The starting design is a 121-residue nanobody that lies across the helices of a bacterial four-helix bundle protein, touching it with all three CDR loops and part of its framework. Every structure and binding outcome here is computed, and none has been measured.

Target sequence: MSEIKSYKDLLIWQKGIDIALLSYKLIKDFPKEELYALSSQIKRCSISIASNIAEGYGRHSTQSYIQFIKIARGSLCELETQLLIAQKLGFIKEEEIFFELLNQITEESKMINSFINKLELSKS

Starting nanobody: EVQLVESGGRLVRTGGSLRLSCAASGRTISDSNVGWFRQAPGKEREVVAAILWDGSLSWHADFVKGRFTISRDNAKNTVYLQMNSLKPEDTAVYYCAARDSSGFRRTVYYWGQGTQVTVSS

Residues are numbered sequentially along each chain, not by antibody convention. The binder's Phe37, Ala50, Trp59 and Tyr109 gather around the target's Phe99, while binder Arg45 forms a salt bridge with target Glu96. CDR1 hydrogen-bonds to the target's Asn103, Thr106 and Lys110, and CDR3 faces its Glu100 and Glu107. Each mutant is built on the best design so far, called the template.

We begin in CDR3 with p.Arg99Pro. The arginine forms salt bridges with the target's Glu100 and Glu107 and rests against Asn103, but also sits near the positive Lys15. Per the model, binding moves sharply upward, and this mutant becomes the template. Proline keeps the Asn103 contact, and binder Ser101 leaves Glu107. New hydrogen bonds join binder Phe104 to Lys15, through the backbone, and binder Thr107 to Glu100. Proline may hold the loop in a shape worth more than the lost salt bridges.

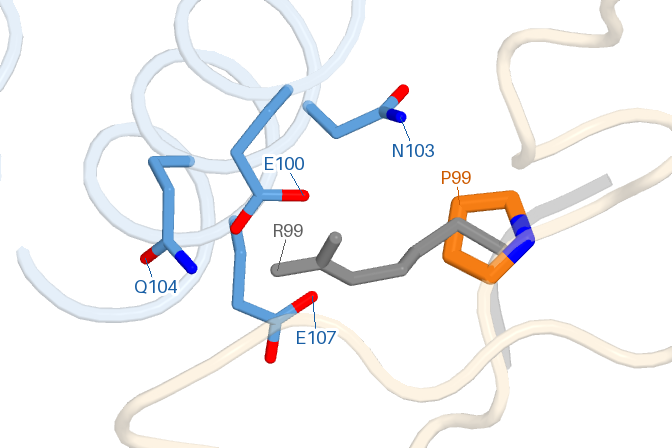
The p.Arg99Pro site, with the old side chain gray, the new one orange, and target Glu100, Asn103, Gln104 and Glu107 blue. In every panel, a dashed line is a polar contact in that particular model; a bond that most other predictions lack is treated as absent in the text.

Further along CDR3, p.Phe104Gly changes the residue that makes that backbone hydrogen bond to target Lys15. In our computational screen, it is predicted to strengthen binding, so it is carried forward. Glycine only grazes Lys15, and the contacts do not explain the gain.

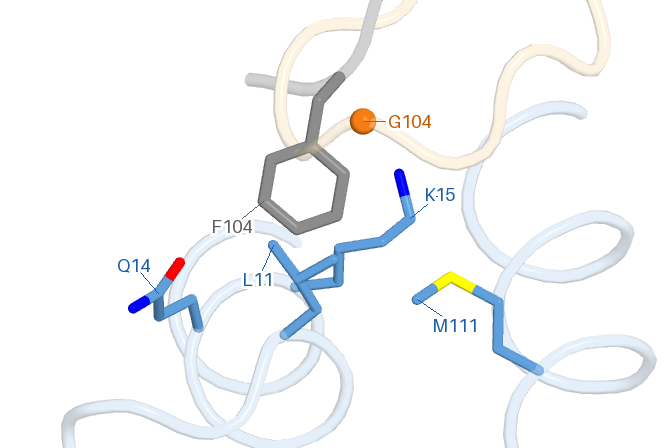
The p.Phe104Gly site beside target Leu11, Gln14, Lys15 and Met111.

In CDR1, p.Asp31Tyr replaces an aspartate that holds target Lys110 by a salt bridge and a backbone hydrogen bond. Scoring it suggests essentially unchanged predicted binding, and the template stays. Tyrosine keeps only the backbone bond, so the salt bridge probably adds little.

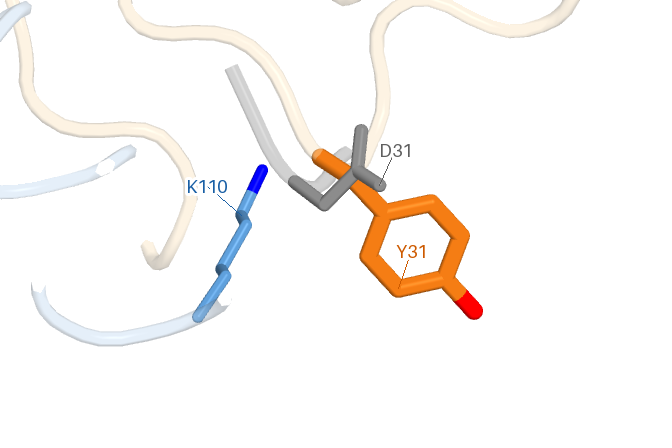
The p.Asp31Tyr site beside target Lys110.

With p.Thr107Trp, the change falls on a CDR3 threonine that brushes the target's Glu100 and Gln104. Engineered into the template, it loosens modelled binding and is dropped. Tryptophan lies against Glu100, Asn103 and Gln104, but binder Arg105 loses its backbone hydrogen bond to target Lys15. The large ring may win its contacts by displacing the rest of the loop.

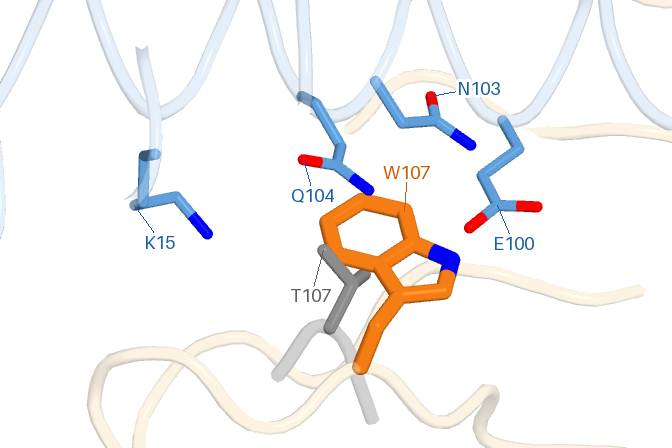
The p.Thr107Trp site among target Lys15, Glu100, Asn103 and Gln104.

The mutant p.Ala97Lys/p.Thr107Val changes that same threonine and a CDR3 alanine in faint contact with target Phe99. Relative to the template, the pair seems to favor complex formation in the model, and both are kept. Lys97 leans on Phe99 and forms a salt bridge with target Glu96, while Val107 settles against Gln104. Binder Ser101 gains hydrogen bonds to target Glu107 and Lys110, and binder Tyr109 presses on Asn103. This comparison cannot divide the credit between the substitutions.

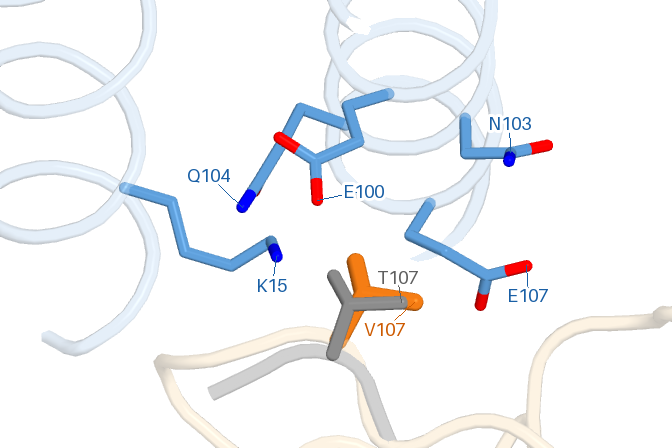
The p.Thr107Val site among target Lys15, Glu100, Asn103, Gln104 and Glu107.

Next, p.Pro99Glu replaces the proline resting on target Asn103. Set against the template, its computed binding is far inferior, so proline stays. The model cannot place this mutant reliably, leaving no contacts to read. Plausibly, the loop loses its stiffening while the new acid is repelled by the target's Glu100 and Glu107.

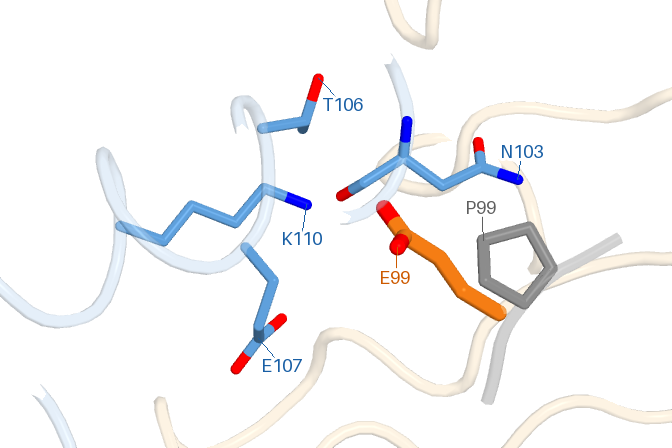
The p.Pro99Glu site with target Asn103, Thr106, Glu107 and Lys110.

Over in CDR2, p.Leu57Phe changes a leucine that touches target Leu84. Per the model, binding moves upward, and phenylalanine joins the template. The ring reaches the target's Gln87 and Lys88 as well as Leu84. Binder Trp59 gains a hydrogen bond to target Glu95, and binder Asp62 no longer sits near that like charge. A broad, flat side chain likely covers more of this helix, including the carbon stems of its polar residues.

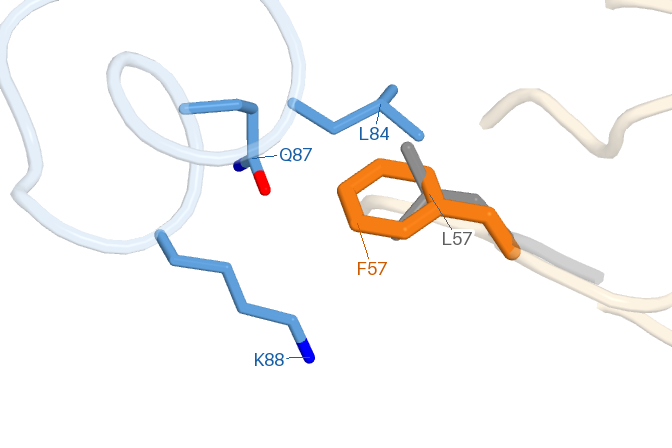
The p.Leu57Phe site beside target Leu84, Gln87 and Lys88.

The pair p.Asp31Trp/p.Ser101Thr alters the aspartate bridged to target Lys110 and the CDR3 serine hydrogen-bonded to Glu107 and Lys110. Our screen predicts about the same binding, and neither is adopted. Trp31 retains the backbone hydrogen bond without the salt bridge, and Thr101 only skims the serine's partners. Such polar links may be worth little because water can stand in for them.

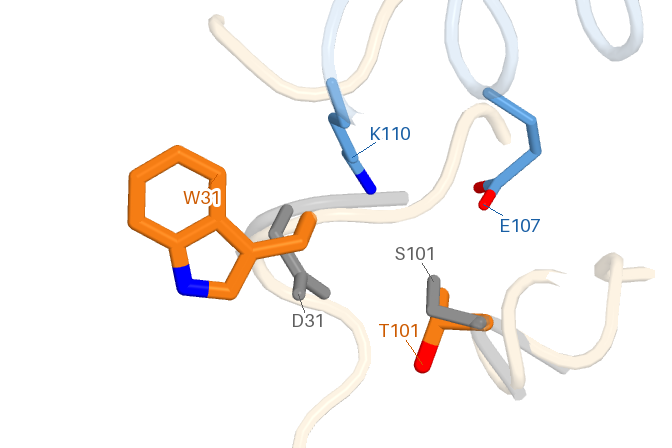
The p.Asp31Trp/p.Ser101Thr sites beside target Glu107 and Lys110.

At the base of CDR3, p.Lys97Ser replaces the lysine that pairs with target Glu96 and leans on Phe99. Scoring suggests no real change in predicted binding, so the template stands. Serine has no salt bridge and scarcely reaches Phe99. This hints that Val107 contributed more to the earlier paired gain, although valine was not tested alone.

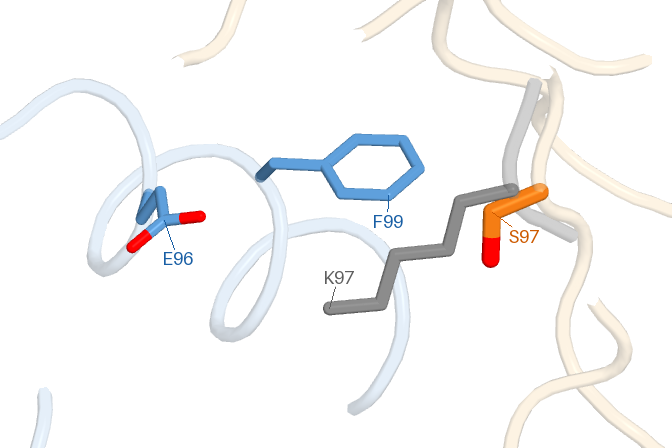
The p.Lys97Ser site beside target Glu96 and Phe99.

The mutant p.Asn33Val/p.Arg105Thr spans CDR1 and CDR3. Binder Asn33 hydrogen-bonds to target Asn103 and Thr106, while binder Arg105 lies along target Gln14, makes a backbone hydrogen bond to Lys15 and forms a salt bridge with Asp18. Built into the template, the pair greatly loosens modelled binding and is discarded.

Val33 touches the target's Phe99, Leu102 and Asn103, with a backbone hydrogen bond to Asn103 but no bond to Thr106. Thr105 keeps Gln14 and Lys15 and adds target Leu11, but loses Asp18. Binder Tyr109 gains contact with Phe99 and gives up its hydrogen bond to Asn103. The added packing apparently cannot replace these polar links, though either substitution could be responsible.

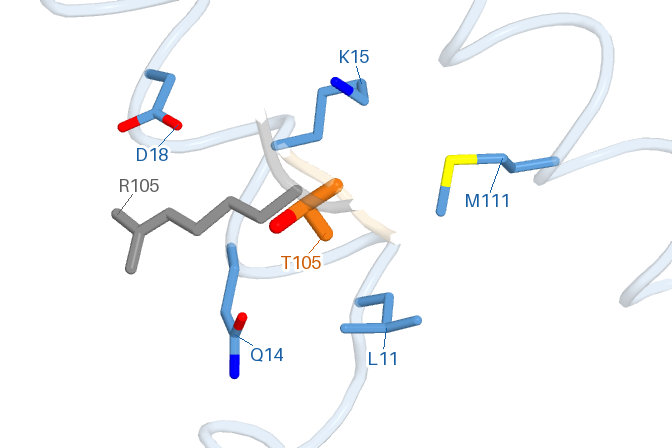
The p.Arg105Thr site among target Leu11, Gln14, Lys15, Asp18 and Met111.

With p.Lys97Leu, we return to the lysine that contacts target Glu96 and Phe99. Relative to the template, it seems to leave modelled complex formation unaffected, and lysine is retained. Leucine only brushes Phe99, and binder Tyr109 stops pressing on target Asn103. Again, the salt bridge from this position looks dispensable.

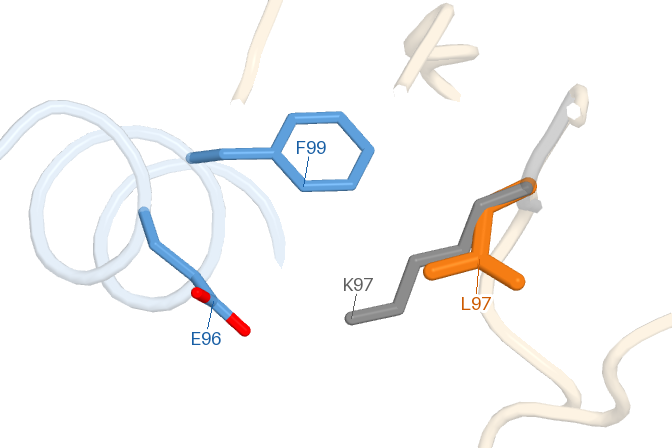
The p.Lys97Leu site beside target Glu96 and Phe99.

In p.Phe57His/p.Pro99Asp, the ring covering target Leu84, Gln87 and Lys88 changes along with the proline on Asn103. Compared with the template, predicted binding is far inferior, and neither is kept. No dependable structure of the complex emerges. The result echoes glutamate at binder position 99, which casts suspicion on aspartate, but the more polar histidine may contribute too.

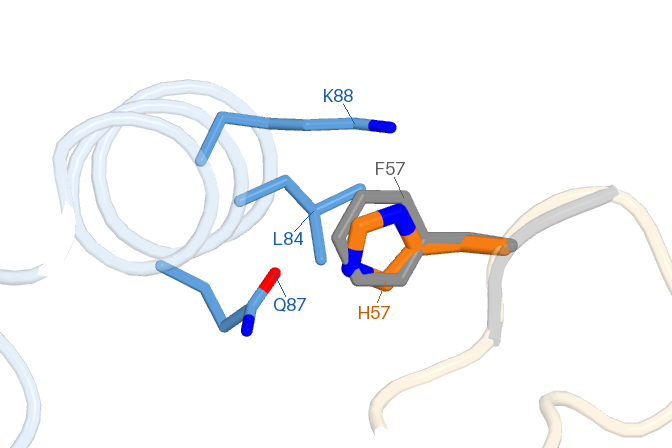
The p.Phe57His site, laid onto the template's pose, with target Leu84, Gln87 and Lys88.

The substitution p.Ser101Asn revisits the serine hydrogen-bonded to target Glu107 and Lys110. Per the model, binding moves neither up nor down to any clear degree, and serine stays. Asparagine makes only glancing contact with both. Binder Asp100 now sits near the like-charged Glu107, while binder Gly104 gains a backbone hydrogen bond to target Lys15. These shifts may cancel, or each may matter little.

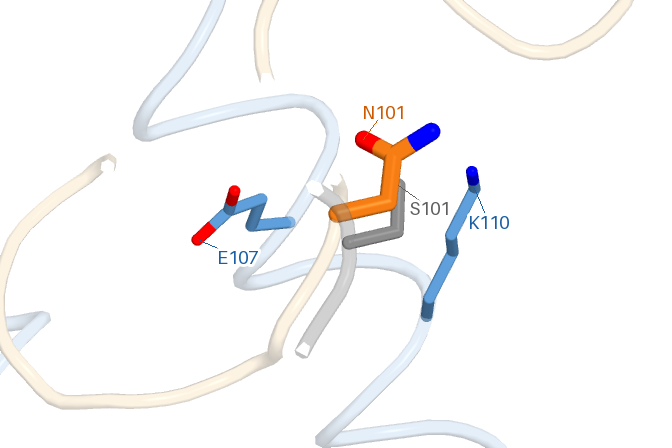
The p.Ser101Asn site beside target Glu107 and Lys110.

The pair p.Phe57Ile/p.Val107Asn replaces the ring on target Leu84, Gln87 and Lys88 and the valine against Gln104. In our screen, it is predicted to weaken binding, so the template holds. Ile57 reaches only Leu84, Asn107 trades the Gln104 contact for a hydrogen bond to target Lys15, and binder Trp59 loses its bond to Glu95. Reduced packing at either site could explain the decline.

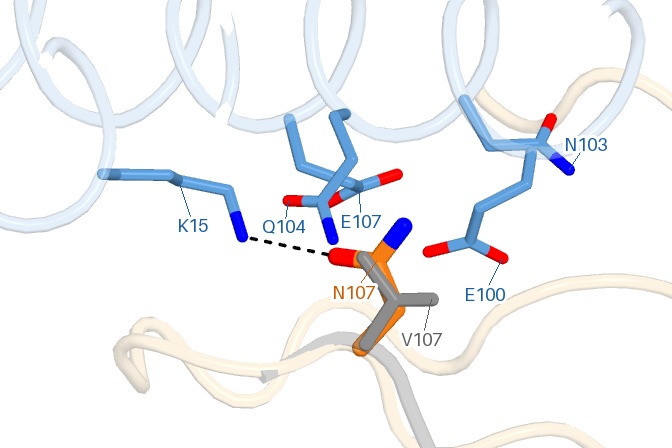
The p.Val107Asn site among target Lys15, Glu100, Asn103, Gln104 and Glu107.

In p.Leu52Val/p.Arg105Tyr, a CDR2 leucine that skims target Glu80, Leu84 and Leu102 changes together with the arginine that engages Gln14, Lys15 and Asp18. Scoring suggests poorer predicted binding, and the pair is set aside. Val52 makes no lasting contact. Tyr105 rests on target Leu11, Gln14 and Lys15 and keeps the backbone bond, but offers Asp18 a hydrogen bond in place of a salt bridge. The lost charge may matter, as may the shorter side chain in CDR2.

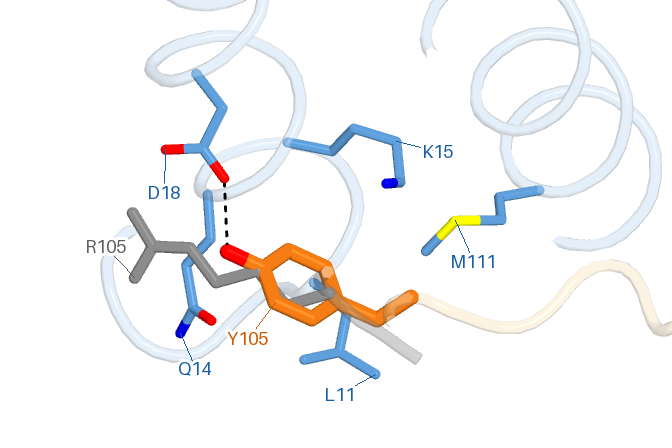
The p.Arg105Tyr site among target Leu11, Gln14, Lys15, Asp18 and Met111.

The top-ranked design in the series carries p.Leu57Phe/p.Ala97Lys/p.Arg99Pro/p.Phe104Gly/p.Thr107Val. It is predicted to bind far better than the start, with a confidently modelled interface.

Final nanobody: EVQLVESGGRLVRTGGSLRLSCAASGRTISDSNVGWFRQAPGKEREVVAAILWDGSFSWHADFVKGRFTISRDNAKNTVYLQMNSLKPEDTAVYYCKAPDSSGGRRVVYYWGQGTQVTVSS

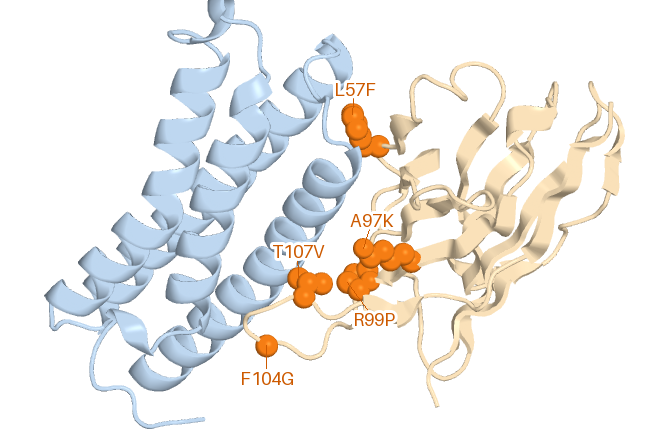
The final complex, with the target pale blue, the binder pale orange, and side chains that differ from the start as orange spheres.

For this target, the predictions favor a hydrophobic center with polar contacts around it. Binder Phe37, Ala50 and Trp59 surround target Phe99, with Arg45 and Val47 meeting Glu96 and Tyr109 bonding to Glu100 and Asn103, though none of these binder residues was varied. The clearest preferences are proline at binder position 99, glycine at 104 and phenylalanine at 57. Paired substitutions give less direct support to a compact, nonpolar valine at 107, a hydrogen-bonding asparagine at 33, leucine at 52 and an arginine at 105 that reaches target Asp18.

Binder positions 31, 97 and 101 tolerate the alternatives tried. The predictions argue against an acid at 99, close to the target's glutamates, and against a bulky ring at 107. They also caution against adding contacts for their own sake, since a well-shaped CDR3 appears to be worth more here than a larger side chain or an extra salt bridge.